Editing a minibinder against dihydrofolate reductase

The target was dihydrofolate reductase from Alphaproteobacteria.

Target sequence: MIRGYIAQSTDGFVADRDGSVAFLTPFNDVDYGYDAFLGEIGTVVMGRATYDQILSFDVGWPYPDQRGIVVTSRPLDTRLGEVSAWSGPLPDLAAKLNAAGGGGDAWIVGGPRLQTAFIEAGLIDRLQLFVMPVLLGGGVPLFRSEGAPKSLALQDVRRFDKGVVGLGYRLP

Starting binder: GVDLEKIKKNSKSYKRVFLRAKASLLEELREAGETDEEKIKERLEELERKFIRFVAYHITGLF

Folding the sequences together gives this model.
């Protein structure tokens, strides 16, 4: 199963107009159930910018029990984690993830362009969305597409501390 | 304005990330022969700031 796990503002943005996620800082001590979620994940998948940002924090590799795949055509600095590059079509990657014998689900960590690409191609099975009680008024949208609207099936609604709402959706 | 101890209490995974990074930093300082307690404290505080920024960016899936 291929999954998204992402926060946004009440008005649907994952970053402000400057590309900043500073609006999330007041909420990073809320217990979203991350340990239980990560325990279901066998593979993390991310774009190159996300990989480089993780390295820039100097906190090491945050996924010690998961394999990593970075979607990039450039060579990796692979001194952190069990990480490999993918430069092929995303449907082929999804087929590999769904066929993996290592167990656990695949988590599309980010960024928003990679998540949108997976959603548009029909490759995301479930989306966990956290809605922060903040209006940004603009920025980077959760989903930007020129295609037809996509319908979601609600699976779960949960309240969290500080006015955060969690929404679990299944995609067709 | 985020409580590091609350982050670690709420998530074993984030706590594990921090403790591994802290152990790695302390080993680096020991191998370099650093014994100045104020410099060690300063490096640990810098690590804490980097970790808090990591958690904030990580919960969005946006890097």
């Amino acid at each position: 199963m291929i999954r998204g796990y992402i926060a946004q503002s009440t008005d649907g943005f994952v970053a402000d107009r400057d590309g900043s996620v500073a609006f999330l800082t007041p909420f990073n001590d809320v217990d979203y159930g991350y340990d239980a979620f990560l325990g279901e994940i066998g593979t993390v998948v991310m774009g190159r910018a996300t990989y480089d940002q993780i390295l820039s924090f100097d906190v090491g590799w945050p996924y010690p029990d998961q394999r990593g795949i970075v979607v990039t055509s450039r060579p990796l600095d692979t001194r952190l984690g069990e990480v490999s590059a993918w430069s092929g079509p995303l449907p082929d990657l999804a087929a590999k993830l769904n066929a993996a014998g290592g167990g656990g689900d695949a988590w599309i960590v980010g960024g928003p362009r990679l998540q949108t690409a997976f959603i548009e191609a029909g490759l995301i099975d479930r989306l966990q969305l956290f809605v922060m009680p903040v209006l940004l008024g603009g920025g980077v949208p959760l989903f930007r597409s020129e295609g037809a609207p996509k319908s979601l099936a609600l699976q779960d609604v949960r309240r969290f501390d500080k006015g955060v709402v969690g929404l679990g959706y299944r995609l067709p | 304005g985020v409580d590091l101890e609350k982050i670690k209490k709420n998530s074993k995974s984030y706590k594990r990330v921090f403790l591994r990074a802290k152990a790695s930093l302390l080993e680096e300082l020991r191998e370099a022969g650093e014994t100045d307690e104020e410099k060690i404290k300063e490096r640990l505080e810098e690590l804490e700031r980097k970790f808090i920024r990591f958690v904030a960016y990580h919960i969005t899936g946006l890097f």

All structures and changes in binding described here were computed, and none was measured.

1. The binder's Phe51 went to Met, Arg53 to Glu, His58 to Glu and Leu62 to Gly. On the target, these had touched, respectively, Val59, Phe57, the aromatic cluster of Tyr34, Tyr63 and Trp107, and a patch around Val21. The modelled interaction got stronger, making this variant the incumbent. Glu58 kept histidine's hydrogen bond to target Tyr63 and added one to Tyr34, while the Gly62 backbone bonded to target Thr50. Either new bond may have helped.

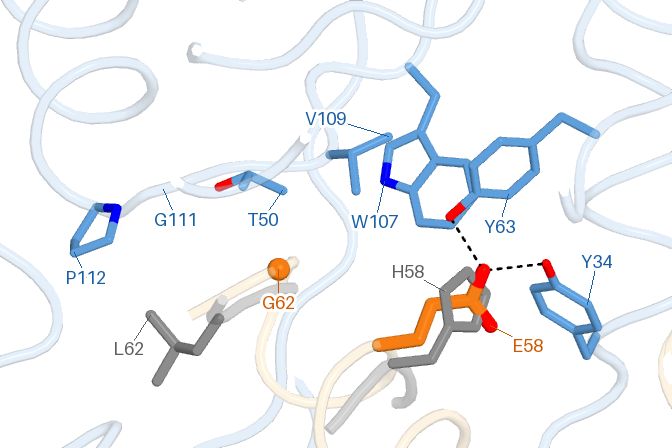
His58 to Glu and Leu62 to Gly near target Tyr34, Thr50 and Tyr63, with old side chains gray, new ones orange and target residues blue. Only one of the repeated predictions is pictured each time, with dashes for its possible hydrogen bonds; the discussion ignores those that don't recur across predictions.

2. Ile7 went to Glu, Phe54 to Ile and Glu58 to Phe. Ile7 had touched target Asn28 and Asp29, Phe54 target Phe57, Val59 and Pro62, and Glu58 the aromatic cluster. The modelled interaction became far weaker. The binder could not be placed reliably, so any explanation is tentative, but phenylalanine cannot reproduce glutamate's hydrogen bonds.

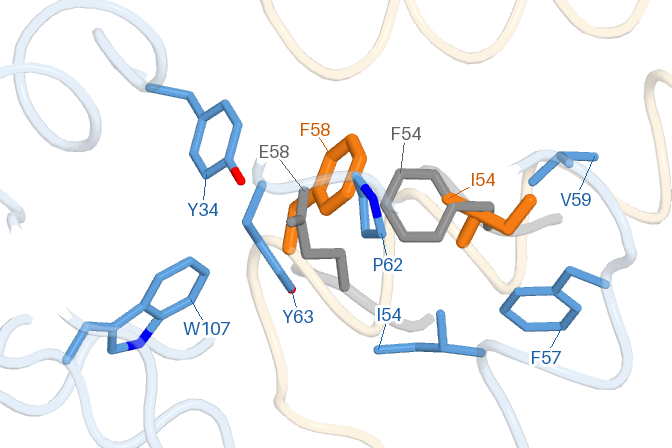
Glu58 to Phe and Phe54 to Ile near target Tyr34, Phe57 and Tyr63.

3. This variant changed Ile7 to Val, Arg16 to Val and Ala56 to Gly. Ile7 had met target Asn28 and Asp29, Arg16 had formed a salt bridge with target Asp65, and Ala56 had grazed target Leu24. A weaker modelled interaction resulted. Val7 retained only target Asp29, and Val16 made no lasting contact. The lost bridge, or glycine loosening the helix, could be responsible.

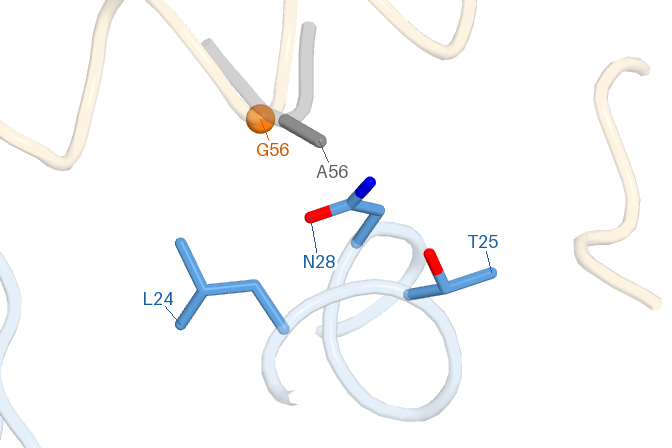
Ala56 to Gly beside target Leu24, Thr25 and Asn28.

4. The edits were Val2 to His, Arg16 to His, Tyr57 to Ile and Glu58 to Leu. Their respective target partners had included Thr25, Asp65, Gln53 and the aromatic cluster. The modelled interaction weakened. Neither histidine held a contact, Ile57 met target Val21 and Phe57, and Leu58 touched target Pro62 and Tyr63 without hydrogen bonding. Losing polar contacts probably contributed.

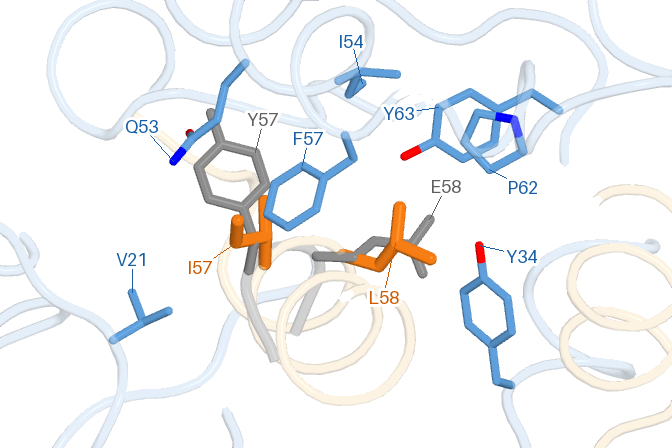
Glu58 to Leu and Tyr57 to Ile near target Tyr34, Phe57 and Tyr63.

5. Met51, against target Val59, went to Phe; Ala56, skimming target Leu24, to Pro; and Glu58, in the aromatic cluster, to His. The modelled interaction got weaker. Pro56 pressed against target Leu24 and Asn28, but binder positions 58 and 62 lost their hydrogen bonds. Since the other edits restored starting residues, proline straining the helix is a plausible additional cost.

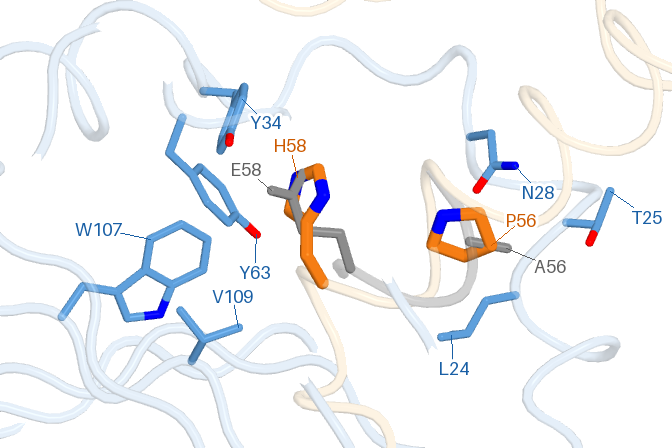
Glu58 to His and Ala56 to Pro near target Leu24, Asn28 and Tyr34.

6. Ser11 went to Ile, Ser13 to Asp, Glu53 to Trp and Val55 to Asn. Both serines had hydrogen-bonded to target Asp35, while Glu53 had touched target Phe57 and Val55 target Asn28. The modelled interaction weakened sharply, and no dependable arrangement emerged. Placing an aspartate beside target Asp35 may have replaced attraction with repulsion.

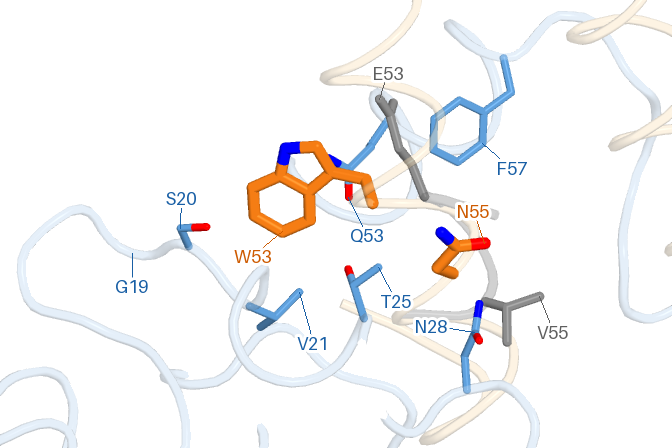
Glu53 to Trp and Val55 to Asn near target Asn28 and Phe57.

7. Lys50 to His, Met51 to Ala and Phe63 to Ile came together. Lys50 had paired with target Asp58, Met51 had touched target Val59, and Phe63 had covered a target patch including Ala15, Val21, Pro112 and Val140. The modelled interaction was weaker. His50 bonded to the backbone of target Phe57 but lacked the salt bridge, and Ala51 and Ile63 scarcely reached the target. These losses may have added up.

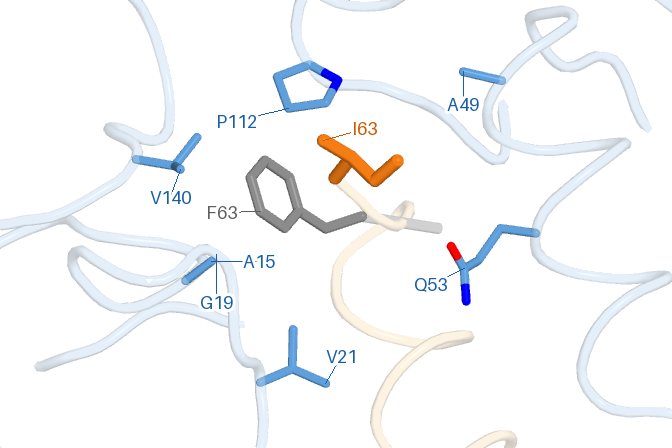
Phe63 to Ile near target Ala15, Pro112 and Val140.

8. Lys6 went to Glu, Lys12 to Glu and Thr60 to Gly. They had contacted, respectively, target Asp29, Asp35, and both Val21 and Leu24. The modelled interaction was essentially unchanged, and the incumbent stayed. Glu6 and Gly60 made only glancing contact, suggesting that the old side chains added little. Glu12 still bonded to target Asp35 through its backbone, which needs no particular side chain.

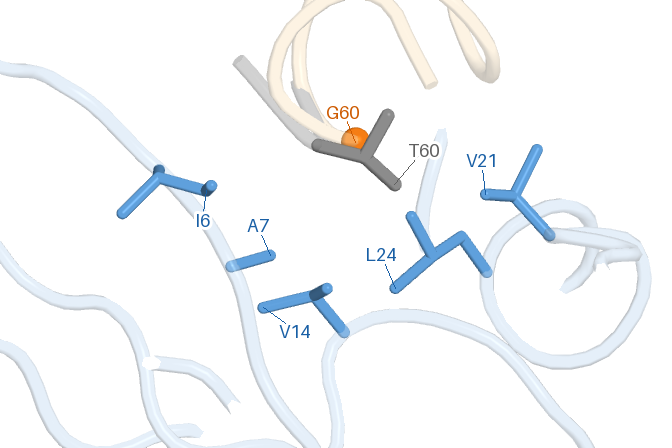
Thr60 to Gly near target Ile6, Val21 and Leu24.

9. This variant took Tyr14 to Arg, Phe54 to Met, Glu58 to Gln and Phe63 to Gln. Their respective target partners had included Tyr34, Phe57, the aromatic cluster and Pro112. The modelled interaction held about level, so the edits were dropped. Arg14 and Met54 kept the old partners, Gln58 still bonded to target Tyr34, and Gln63 touched target Gly19. Apparently enough of the interface survived.

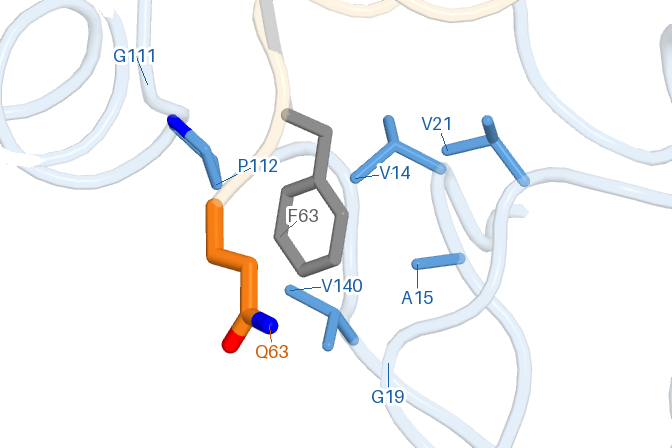
Phe63 to Gln near target Gly19, Val21 and Pro112.

10. Ser13 went to Trp, Lys50 to Phe, Glu58 to Met and Gly62 to Trp. All had made polar contacts, in turn with target Asp35, Asp58, the cluster's tyrosines and Thr50. A much weaker modelled interaction followed. Trp13 reached target Leu38 and Pro62, and Trp62 spread over the patch around target Val21, but of those original bonds only the backbone link to Asp35 remained. Extra hydrophobic contact seemingly could not compensate.

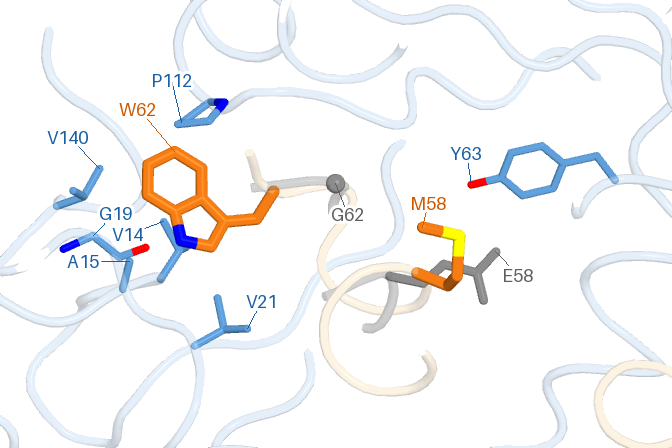
Gly62 to Trp and Glu58 to Met near target Val21, Tyr63 and Pro112.

11. Arg20, resting on target Pro64, went to Ile, and Gly61, lying lightly along target Val109 through Gly111, also went to Ile. The modelled interaction grew weaker. Ile20 lost steady contact. Ile61 reached target Trp107 and Val109, but its neighbour Gly62 lost the bond to target Thr50, suggesting that the added bulk displaced the binder's tail.

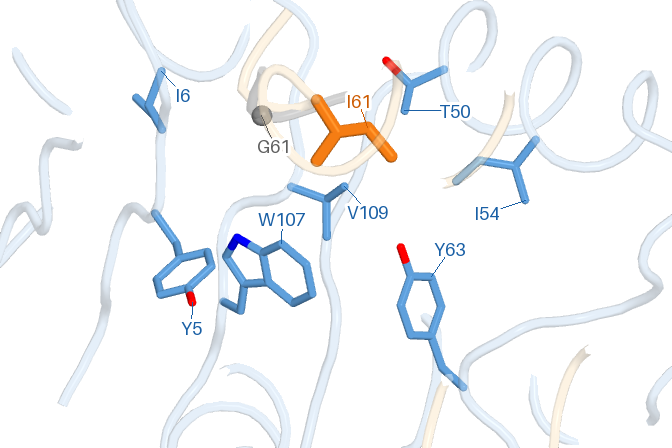
Gly61 to Ile near target Thr50, Trp107 and Val109.

12. Glu58 went to His and Ile59 to Met. Glu58 had engaged the aromatic cluster, while Ile59 had touched target Leu24 and shared a backbone hydrogen bond with target Ala7. The modelled interaction hardly moved, leaving the incumbent in place. Met59 added contacts including target Tyr32 and Met132, whereas His58 bonded to target Tyr63 but not Tyr34. Gain and loss may have cancelled, or both may have been small.

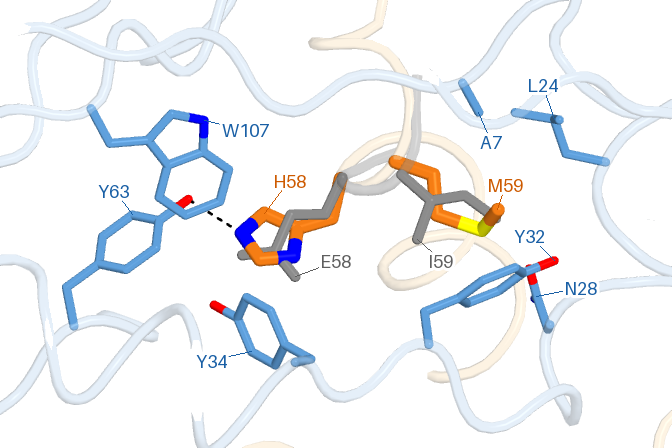
Ile59 to Met and Glu58 to His near target Ala7, Tyr32 and Tyr63.

13. Ser13, hydrogen-bonded to target Asp35, went to Trp, and Ala56, loosely touching target Leu24 and Asn28, went to Ile. The modelled interaction got far weaker. No trustworthy placement was found, so contacts cannot explain this, though both sites may have little room for bulk.

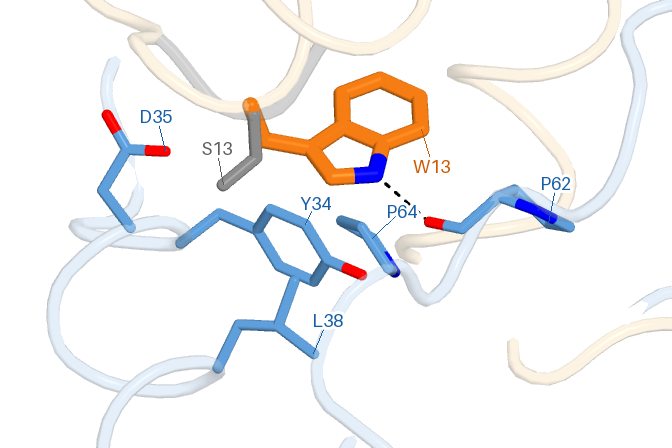
Ser13 to Trp near target Tyr34, Asp35 and Leu38.

14. Tyr14, against target Tyr34, went to His, and Ile59, beside target Ala7 and Leu24, went to Leu. The modelled interaction strengthened, and this variant became the incumbent. His14 kept the same partner. Leu59 retained the backbone bond and nestled among target Tyr5, Ala7, Tyr32 and Phe130, while binder Val2 lost its contacts. Leucine, branching farther from the backbone, may fit this hydrophobic pocket better, although neither edit was tested alone.

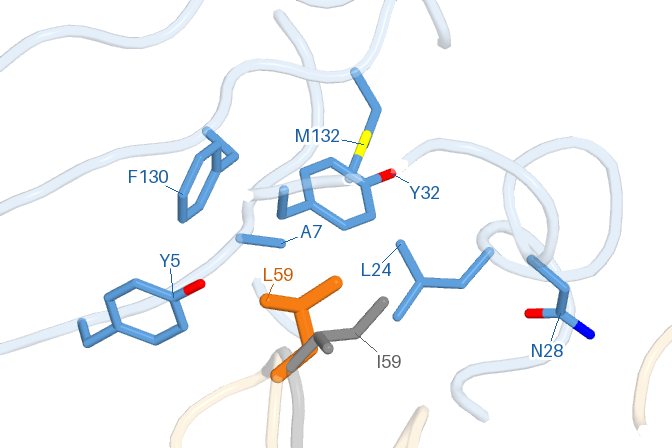
Ile59 to Leu near target Tyr5, Ala7, Tyr32 and Phe130.

15. The edits were Glu53 to Ile, Glu58 to Phe, Thr60 to Pro and Gly61 to Pro. The old residues had lain, respectively, by target Phe57, the aromatic cluster, Leu24 and Gly110. The modelled interaction weakened greatly. The binder shifted, Phe58 moved to target Thr50, Ile54 and Phe57, and Leu59 lost its bond to target Ala7. Consecutive prolines may have distorted the backbone just where glutamate's anchoring was removed.

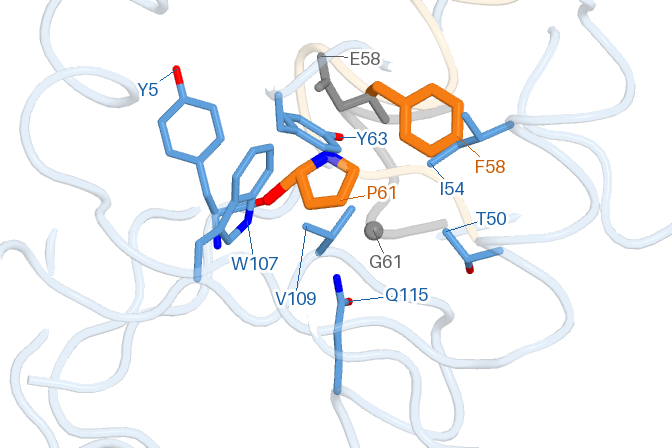
Glu58 to Phe and Gly61 to Pro near target Tyr5, Thr50 and Ile54.

16. Glu58 went to Gln, Gly62 to Asn and Phe63 to Gln. On the target, they had engaged the aromatic cluster, Thr50 and the Pro112 patch, respectively. The modelled interaction came out weaker. Gln58 kept the tyrosine bonds and Gln63 touched target Pro112, but Asn62 bonded to target Gly19 instead of Thr50. Both glutamines had been tolerated in variant 9, so suspicion falls on Asn62.

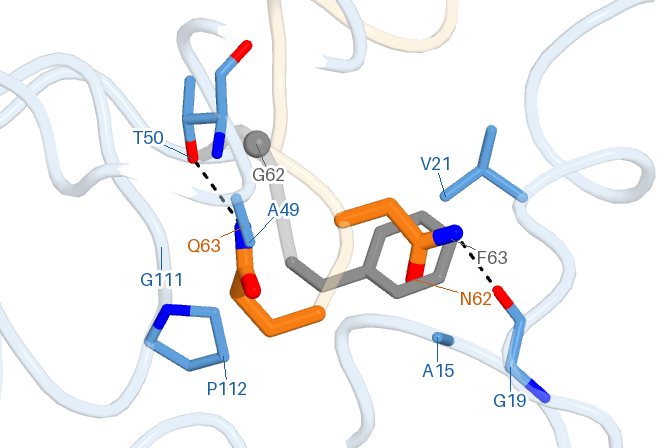
Phe63 to Gln and Gly62 to Asn near target Gly19, Thr50 and Pro112.

17. Asn10 went to Leu, Thr60 to Gly and Phe63 to Gln. Asn10 had bonded to the backbone of target Asp29, Thr60 had touched target Val21 and Leu24, and Phe63 the target's Pro112 patch. A stronger modelled interaction made this the incumbent. Leu10 met target Asn28, Gly60 only skimmed the surface, Gln63 occupied much the same patch, and His14 gained a hydrogen bond to target Tyr34. Gly60 and Gln63 had each appeared in neutral variants, hinting that Leu10 or the combination mattered.

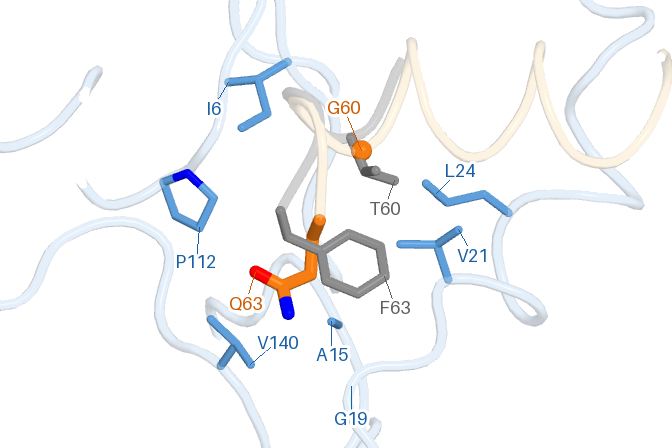
Phe63 to Gln and Thr60 to Gly near target Val21, Leu24 and Pro112.

18. This variant changed Leu10 to Pro, Val17 to Asp, Leu47 to Arg and Leu59 to Gln. Leu10 had touched target Asn28, Val17 target Val59 and Pro62, Leu47 target Asp58 faintly, and Leu59 the target's Ala7 pocket. The modelled interaction became much weaker. Pro10 lost contact, Asp17 kept only target Pro62, and Arg47 stayed peripheral. Gln59 retained its backbone bond but otherwise touched only target Tyr32. Putting polar groups against hydrophobic surfaces was probably costly.

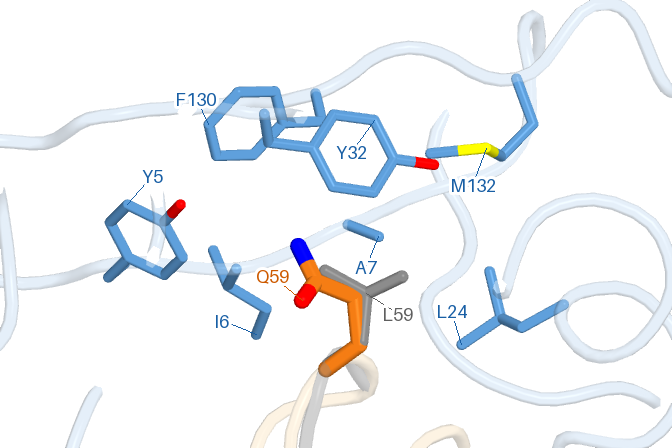
Leu59 to Gln near target Ala7, Leu24 and Tyr32.

Variant 17 was the best overall, with a modelled interaction far stronger than the starting binder's. It carried Asn10 to Leu, Tyr14 to His, Phe51 to Met, Arg53 to Glu, His58 to Glu, Ile59 to Leu, Thr60 to Gly, Leu62 to Gly and Phe63 to Gln.

Final binder: GVDLEKIKKLSKSHKRVFLRAKASLLEELREAGETDEEKIKERLEELERKMIEFVAYELGGGQ

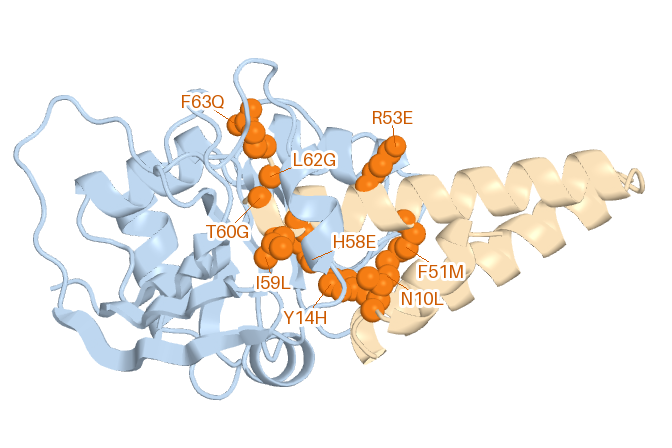
The final complex, with the target pale blue, the binder pale orange and side chains that differ from the start as orange spheres.

Because edits always came in groups, the preferences of single positions are inferences. The predictions favor a third helix that lays binder Phe54 and Tyr57 against target Ile54 and Phe57, and places a hydrophobic residue such as Leu59 beside target Ala7, with their backbones hydrogen-bonded. At binder position 58 they favor a polar side chain able to bond to target Tyr34 or Tyr63. Glutamate served, glutamine and histidine were sometimes tolerated, and every variant with a hydrophobic replacement fared worse.

Elsewhere on the binder, they favor a small hydrogen-bond donor at 13 facing target Asp35, a hydrophobic residue at 17 against target Val59 and Pro62, alanine at 56, and glycines at 61 and 62. Position 60 can also be glycine, and 63 need not be aromatic. They argue against prolines in the third helix, bulk or negative charge at binder position 13, and trading polar contacts for large hydrophobic side chains.